The target was a protein containing a 20S proteasome chaperone domain, from the fungus Metarhizium rileyi. Its site comprised a face of β-strands and the adjoining loops, and the binder was a helical miniprotein of 94 residues. All structures and binding effects described here were inferred by computation, not observed in experiments.

Target sequence: MATGNEALNFSIPLPHSLNTRIYIRLNTQAKAIVLSLTTSTQDELAALKPMGSFVYALPNRFDDKQPLSTTLFSVESSVEFTTRLAKLLARRVKLPVYVTNSMSFADAGMGGTVEEEMMALRNIVEVAVAKLKAAGAGALAVNGESSNI

Starting binder: MDEQLKKGIKKLLKMLEEYDEAAKDDDDDDDDDEEFLDHLRAFALAMLLNQSFQNSDPKFAKFLKDLEKVYYTTDPDDDNAIDKYMKPIKKFLD

The predicted pose of the binder on its target:
Amino acid sequence: MATGNEALNFSIPLPHSLNTRIYIRLNTQAKAIVLSLTTSTQDELAALKPMGSFVYALPNRFDDKQPLSTTLFSVESSVEFTTRLAKLLARRVKLPVYVTNSMSFADAGMGGTVEEEMMALRNIVEVAVAKLKAAGAGALAVNGESSNI
Amino acid sequence: MDEQLKKGIKKLLKMLEEYDEAAKDDDDDDDDDEEFLDHLRAFALAMLLNQSFQNSDPKFAKFLKDLEKVYYTTDPDDDNAIDKYMKPIKKFLD
Repeated sequence: MATGNEALNFSIPLPHSLNTRIYIRLNTQAKAIVLSLTTSTQDELAALKPMGSFVYALPNRFDDKQPLSTTLFSVESSVEFTTRLAKLLARRVKLPVYVTNSMSFADAGMGGTVEEEMMALRNIVEVAVAKLKAAGAGALAVNGESSNI
Repeated sequence: MDEQLKKGIKKLLKMLEEYDEAAKDDDDDDDDDEEFLDHLRAFALAMLLNQSFQNSDPKFAKFLKDLEKVYYTTDPDDDNAIDKYMKPIKKFLD
């Protein structure tokens, strides 16, 4: 069972893109989720990427359907997406979540439509939750030991 | 860029303070102190992992180096742990 000190690196397709993928780094240390996202082609993986939008979300113990969030750094093209992603993860895993997001939807098949952004958001959340469950992180795996005592 | 990030960190700290205050009204105060340190450690980790995307600003790199030192050298049971984390943060916000 993972002890919260593992880094997971993986990628998923950018919606309708031929060559661009979403590269994801997922860390679970310090009782929090730290998620970093960027888009890249294979040829550009060595290129430096900007920080992107940086958002923090916190599960709301007073209303679990409305996570709290604060923006640490805002890039106009991505801050709304990043905020939504952070809040969804915080609600799903019941842990604080930091997200840094330098994705660009320019290489999505239709150039980053609302539908392509929503598809990406859904895909990212589902894969991140699945990876966290497999790693035994957060409320998804440890609750049985902590909450049933 | 530094000014936006400083504003964001100030907002984060205010949100955590307000979260702690709400908990004191309804819950055990002792748990809030331990929880605040957990939030600071998570913040430090998030900042340290973030440096892999951006490394051209020497002032920001110094802040990250100071956070790295605190993160890896501070015992979470240390009575002064919160102060040790807050020192580089306050210096950066200065």

In the starting model, binder helix 1 ran from target Phe73 past Leu72 and Tyr56 to Arg61 and Phe62, while helix 2 covered target Lys31, Val34, Tyr98 and Met51. Each step introduced substitutions into the template, the best design up to that point.

## Step 1: Positions 4 and 12

Gln4Arg + Leu12Ser sharply reduced predicted binding and was rejected. Binder Gln4 had rested on target Phe73 and Ser74, and Leu12 on target Tyr56 and Leu72. The variant could not be placed reliably, so its contacts were unknown. Serine may have left this largely hydrophobic patch uncovered, although the arginine could also have contributed.

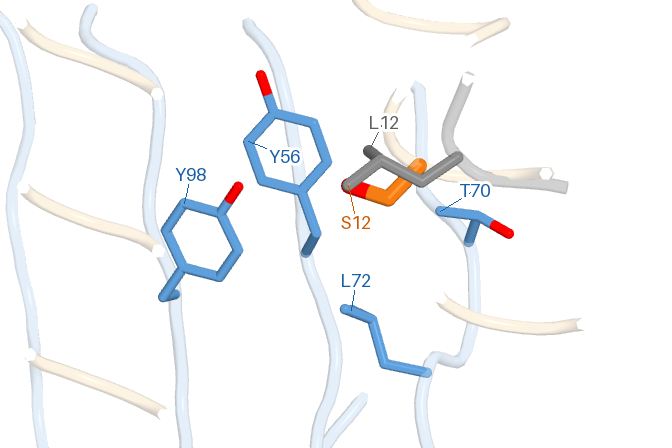
Leu12Ser beside target Tyr56, Thr70, Leu72 and Tyr98, with the old side chain gray, the new one orange and target residues blue. Only one of the repeated predictions is pictured each time, with dashes for its possible hydrogen bonds; only those that persist from model to model count as bonds in the text.

## Step 2: Positions 16 and 43

The Leu16Met + Phe43His variant performed worse than the template in the prediction and was set aside. Binder Leu16 had packed against target Tyr56, which methionine only grazed. His43 still met target Tyr98, but with a smaller, more polar ring than phenylalanine. Either change could have loosened the hydrophobic packing.

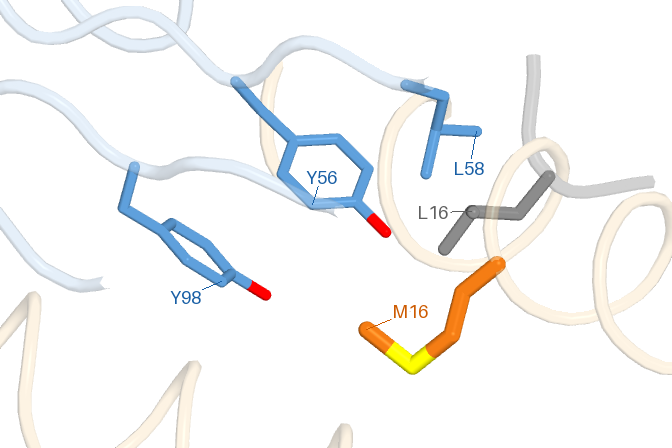
Leu16Met with target Tyr56, Leu58 and Tyr98.

## Step 3: Positions 12 and 23

With Leu12His + Ala23Leu, the target was predicted to be held much more tightly, and this design became the template. Binder His12 kept leucine's contacts with target Tyr56 and Leu72, added packing against Tyr98, and hydrogen-bonded to Thr70 and Tyr98. Its polar ring appeared to suit a patch mixing hydrophobic surface with hydroxyl groups. Binder Leu23 lay against target Arg61 and Phe62, whereas alanine had scarcely reached Arg61. The two contributions could not be separated.

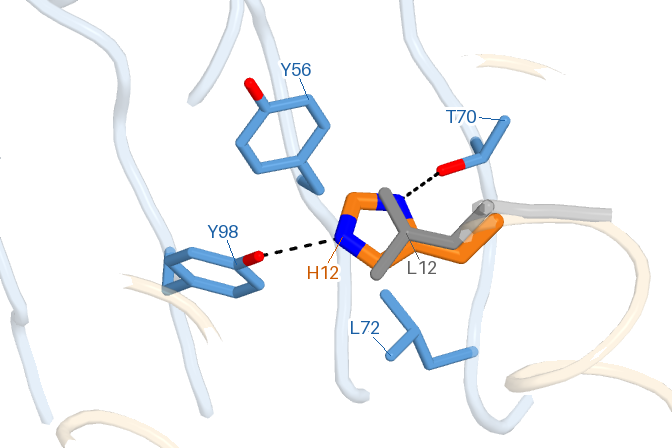
Leu12His with target Tyr56, Thr70, Leu72 and Tyr98.

## Step 4: Positions 4, 11, 35 and 52

Gln4Val + Lys11Arg + Glu35Arg + Ser52Glu greatly weakened modelled binding and was discarded. Binder Val4 still touched target Phe73 but could not reproduce glutamine's hydrogen bond to the Ser74 backbone. Binder Arg35 lost the salt bridge to target Arg61, and Glu52 lost serine's contact with target Met51. These losses apparently outweighed the new contacts of binder Arg11, previously a free lysine, with target Thr70 and the Thr71 backbone.

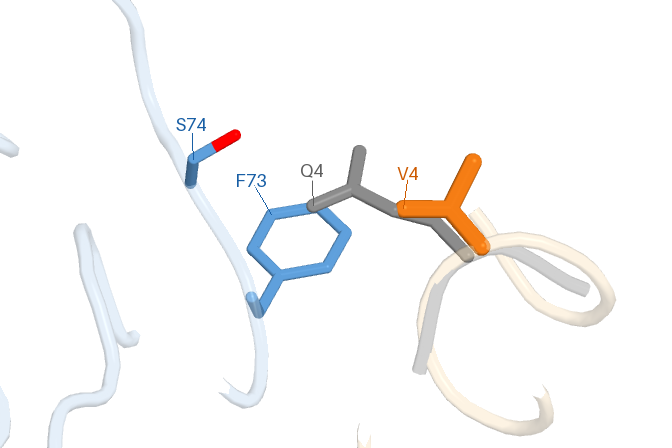
Gln4Val with target Phe73 and Ser74.

## Step 5: Positions 43 and 49

Against the target, Phe43Gly + Leu49Asn was computed to perform far worse than the template, which was retained. Glycine removed the binder ring that had lain on target Tyr98. Binder Asn49 hydrogen-bonded to target Arg25 and Asn27 but gave up leucine's packing on Asn27 and Val34. The polar bonds seemed poor compensation for the hydrophobic contact lost at both positions.

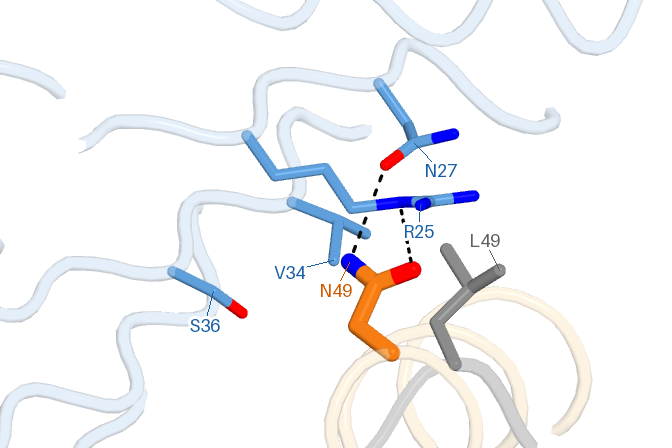
Leu49Asn with target Arg25, Asn27, Val34 and Ser36.

## Step 6: Positions 19 and 43

Had Tyr19Phe + Phe43Tyr been adopted, the expected hold on the target would have been much weaker. Binder Tyr19 had packed against target Leu58, Phe62 and Leu68 and hydrogen-bonded to the Arg61 backbone. Phenylalanine, lacking the hydroxyl, kept only Leu58, and binder Ala22 and Leu23 also lost contact with target Phe62. Since binder Tyr43 still met target Tyr98, position 19 was the likelier cause.

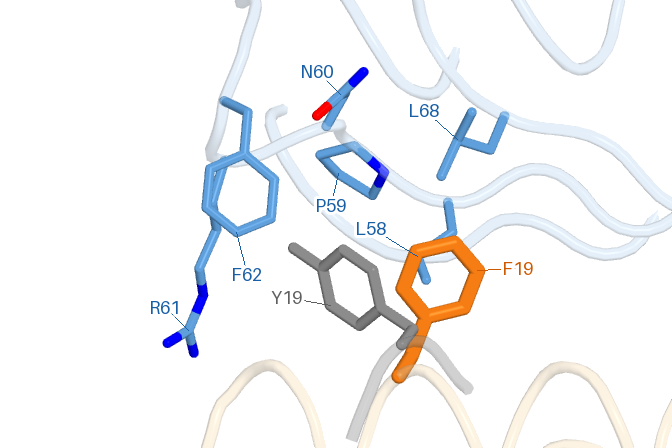
Tyr19Phe with target Leu58, Arg61, Phe62 and Leu68.

## Step 7: Positions 5, 19, 22 and 35

In this binder, Leu5Ile + Tyr19Trp + Ala22Val + Glu35Val strongly reduced predicted binding and was not kept. Binder Trp19, like phenylalanine, retained only target Leu58, suggesting that a larger ring could not replace tyrosine's geometry and hydroxyl. Binder Val35 also forfeited the salt bridge to target Arg61, while Ile5 and Val22 preserved the contacts with target Phe73 and Phe62, respectively.

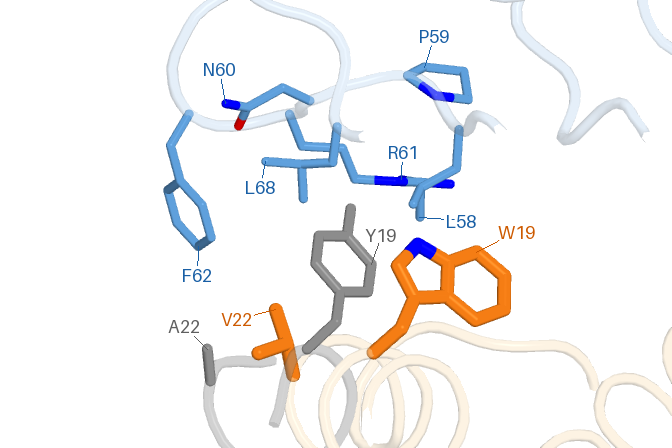
Tyr19Trp + Ala22Val with target Leu58, Arg61, Phe62 and Leu68.

## Step 8: Positions 38, 43, 46 and 51

The Asp38Tyr + Phe43Met + Ala46Tyr + Gln51Tyr variant fared far worse than the template in the model and was dropped. No dependable binding arrangement emerged. In the template, binder Asp38 had formed a salt bridge with target Lys31, Gln51 had hydrogen-bonded to target Arg25, and Phe43 had covered target Tyr98. Binder Ala46 had sat against target Val34 and Tyr98, where tyrosine may not have fitted, but no single cause could be assigned.

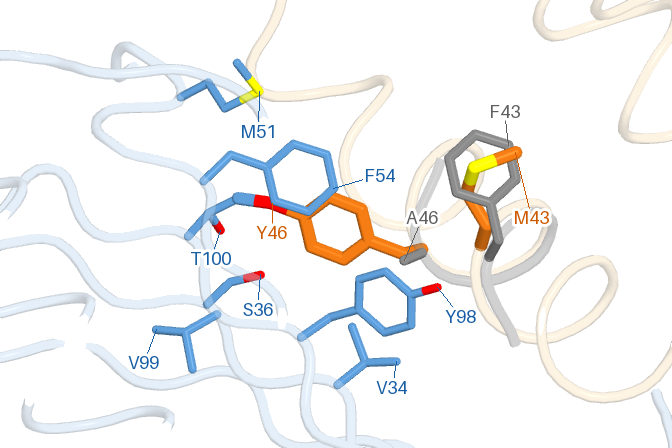
Ala46Tyr + Phe43Met with target Val34, Phe54, Tyr98 and Thr100.

## Step 9: Positions 22 and 45

Ala22Lys + Leu45Ala gave a tighter predicted hold on the target and was carried forward. Binder Lys22 met target Phe62 as alanine had, perhaps offering the ring more surface. Binder Ala45 kept leucine's contact with target Gln29 but lost Val34. Elsewhere, binder Lys11 gained contact with target Thr70, while His12 lost its hydrogen bond to that residue. The contacts did not clearly explain the improvement.

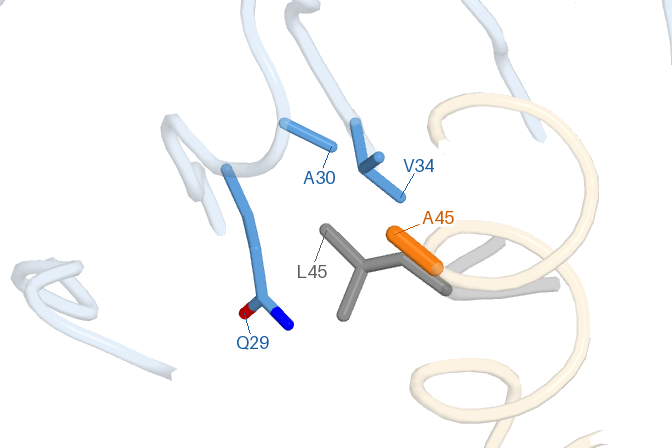
Leu45Ala with target Gln29, Ala30 and Val34.

## Step 10: Positions 4 and 8

Gln4Asn + Gly8Asn lowered computed binding, leaving the template unchanged. Binder Asn8 packed on target Leu72 and hydrogen-bonded to its backbone, where glycine had made little contact. However, binder Asn4 lost the packing on target Phe73 and Ser74 and the bond to the Ser74 backbone. Being one methylene shorter than glutamine, it probably lacked the reach.

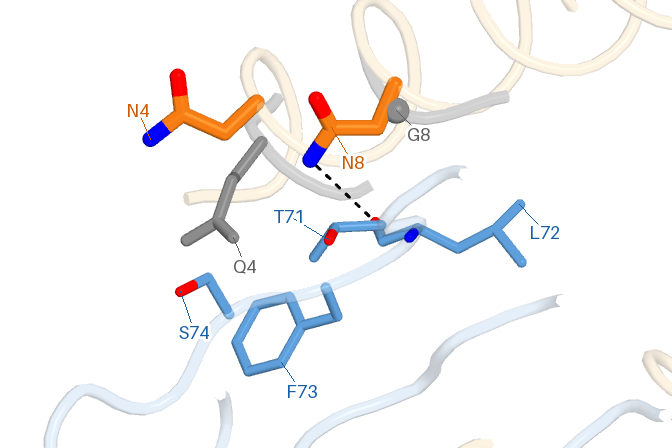
Gly8Asn + Gln4Asn with target Thr71, Leu72, Phe73 and Ser74.

## Step 11: Positions 39, 53, 54 and 65

The His39Leu + Phe53Tyr + Gln54Phe + Lys65Gln variant was predicted to outperform the template and replaced it. Binder Tyr53 extended the existing contact with target Met51 to Pro50, and binder Phe54 reached Met51 where glutamine had made no lasting contact. Binder Leu39 only brushed target Leu58, which histidine had packed against, and position 65 remained away from the target. Fuller aromatic cover of the hydrophobic loop was a plausible explanation, as were new hydrogen bonds from binder Asn50 to target Arg25 and Ser36.

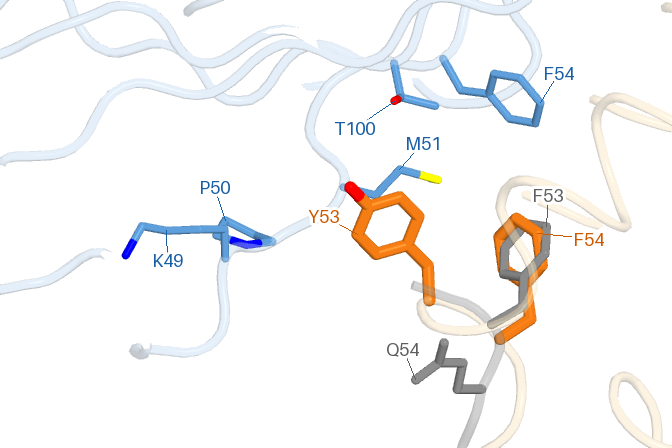
Phe53Tyr + Gln54Phe with target Lys49, Pro50, Met51 and Phe54.

## Step 12: Positions 12 and 42

With His12Ile + Ala42Ser, the target was expected to be held more weakly, so the pair was rejected. Binder Ile12 matched histidine's packing on target Tyr56, Thr70, Leu72 and Tyr98 but could not hydrogen-bond to Tyr98. Position 42 remained marginal to the interface, which pointed tentatively to that missing bond.

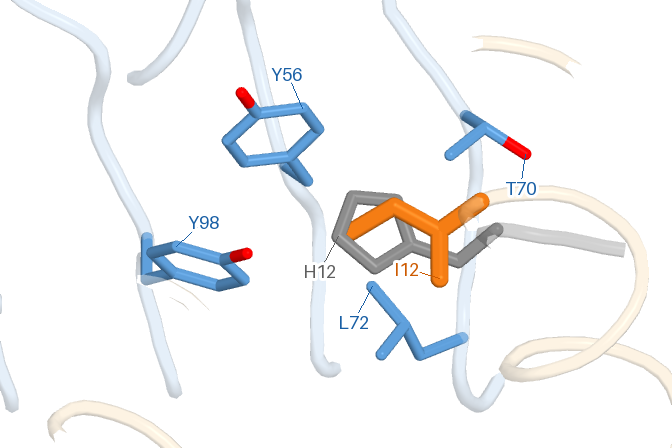
His12Ile with target Tyr56, Thr70, Leu72 and Tyr98.

## Step 13: Positions 12 and 22

His12Asp + Lys22Ile reduced modelled binding and was not adopted. Binder Asp12 kept the hydrogen bond to target Tyr98 but no longer packed against it, and brought a charge beside Leu72. Binder Ile22 still met target Phe62. Together with the previous step, this suggested that position 12 benefited from packing and hydrogen bonding in combination.

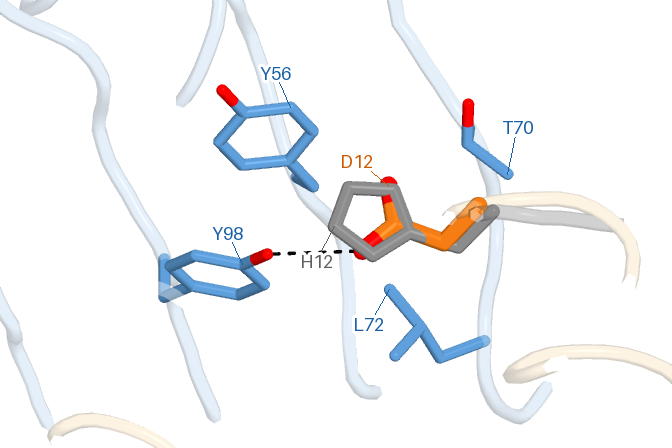
His12Asp with target Tyr56, Thr70, Leu72 and Tyr98.

## Step 14: Positions 41 and 43

The Arg41Glu + Phe43Tyr variant was computed to perform on par with the template, which stayed in place. Binder position 41 only skimmed target Ala30 with either charge, and Tyr43 lay on target Tyr98 as phenylalanine had. This tolerance strengthened the inference that Tyr19Phe had driven the loss in step 6.

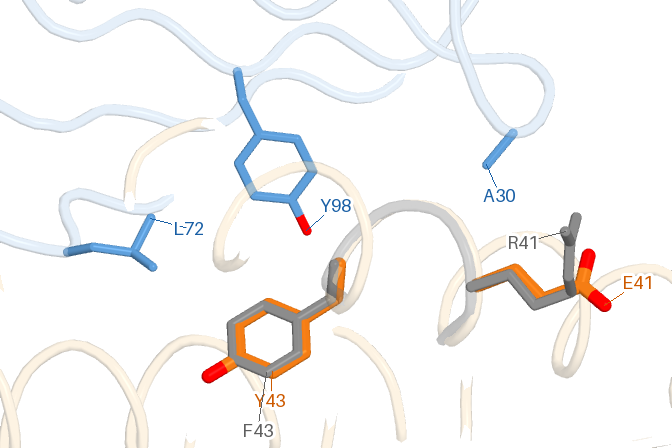
Phe43Tyr + Arg41Glu with target Ala30, Leu72 and Tyr98.

## Step 15: Positions 35 and 45

Under Glu35Lys + Ala45Arg, the predicted hold on the target was about equally tight, and the template was kept. Binder Lys35 replaced the salt bridge to target Arg61 with a nearby like charge, while binder Arg45 added a hydrogen bond to the existing contact with target Gln29. Either the effects offset each other or both were small, so the salt bridge alone was unlikely to explain steps 4 and 7.

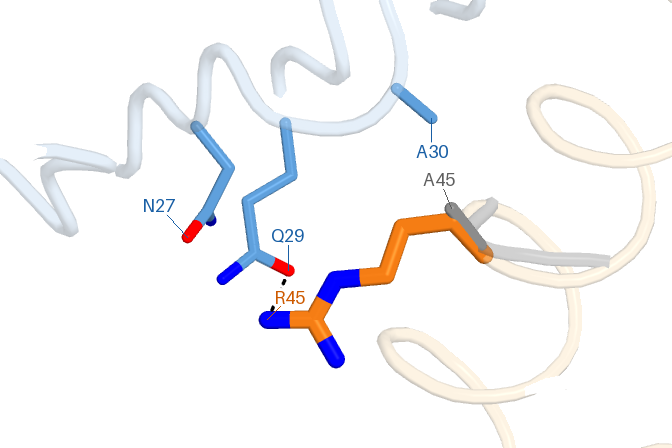
Ala45Arg with target Asn27, Gln29 and Ala30.

## Step 16: Positions 26 and 50

Asp26Val + Asn50Leu did not appreciably alter predicted binding and was not carried forward. Binder Val26 met target Phe62 as aspartate had. Binder Leu50 exchanged hydrogen bonds to target Arg25 and Ser36 for packing on target Val34, Phe54 and Thr100. This mixed surface appeared to accept either chemistry.

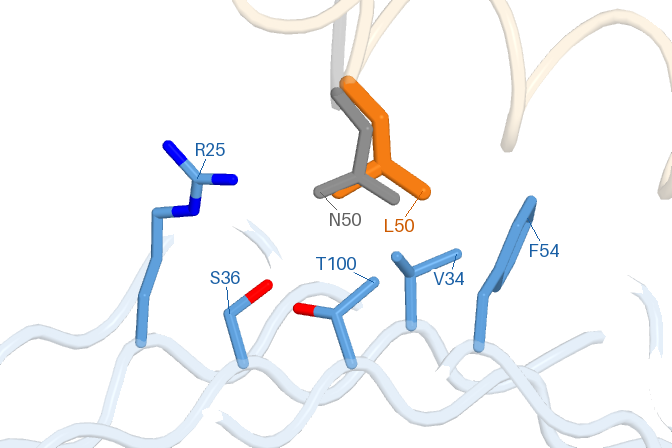
Asn50Leu with target Arg25, Val34, Ser36, Phe54 and Thr100.

## Step 17: Positions 4, 12, 53 and 71

The Gln4Tyr + His12Leu + Tyr53Ile + Tyr71His variant performed far worse than the template in the prediction and was discarded. Binder Tyr4 and Leu12 kept their packing but lost the hydrogen bonds to the target Ser74 backbone and Tyr98, respectively. In helix 3, binder His71 lost tyrosine's bond to target Gln29, and in helix 2, Ile53 retained target Met51 but not Pro50. The losses were probably cumulative.

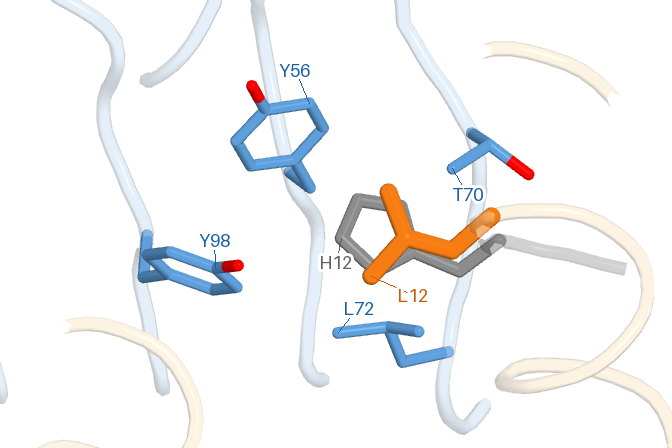
His12Leu with target Tyr56, Thr70, Leu72 and Tyr98.

## Step 18: Positions 9 and 79

With Ile9Val + Asp79Pro, the target was expected to be held about as tightly as before, and the template was retained. Binder position 9 only grazed target Leu72 with either side chain, and loop position 79 made no lasting target contact, consistent with the neutral result.

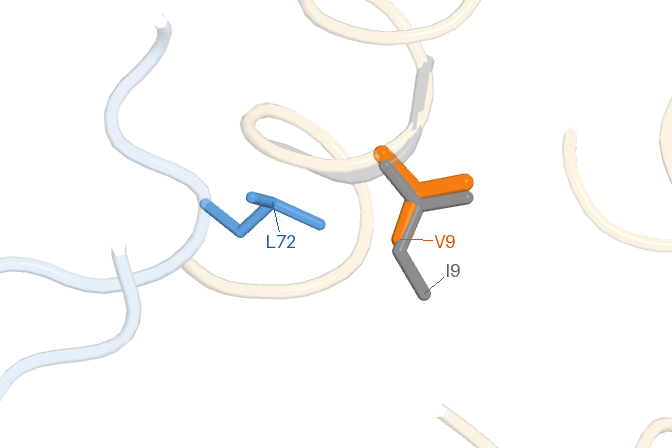
Ile9Val with target Leu72.

## The final design and the target's preferences

The best design was that of step 11, combining Leu12His + Ala23Leu, Ala22Lys + Leu45Ala and His39Leu + Phe53Tyr + Gln54Phe + Lys65Gln. It was predicted to bind far better than the starting binder, with a confidently modelled interface.

Final binder: MDEQLKKGIKKHLKMLEEYDEKLKDDDDDDDDDEEFLDLLRAFAAAMLLNQSYFNSDPKFAKFLQDLEKVYYTTDPDDDNAIDKYMKPIKKFLD

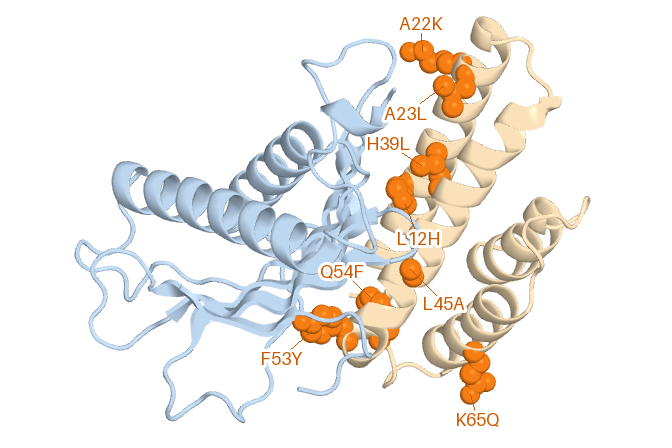
The whole final complex, with the target pale blue, the binder pale orange and side chains that differ from the start as orange spheres.

Because substitutions were always made in groups, preferences at single positions remained inferences. On binder helix 1, the predictions favored side chains that both packed and hydrogen-bonded: glutamine at 4 for target Phe73 and the Ser74 backbone, histidine at 12 for the patch around target Tyr56 and Tyr98, and tyrosine at 19 for target Leu58, Phe62 and the Arg61 backbone. Leucines at 16 and 23 completed the cover of target Tyr56 and Phe62.

On helix 2, they favored phenylalanine or tyrosine at 43 against target Tyr98, a small residue at 46 and leucine at 49 over target Val34, and aromatic rings at 53 and 54 by target Pro50 and Met51. Binder positions 45 and 50 accepted varied chemistry, and the salt bridge from Glu35 appeared negotiable. The changes to avoid, according to the predictions, were replacing Gln4, His12 or Tyr19, removing the large ring at 43, adding bulk at 46, and exchanging Leu49 for a small polar residue.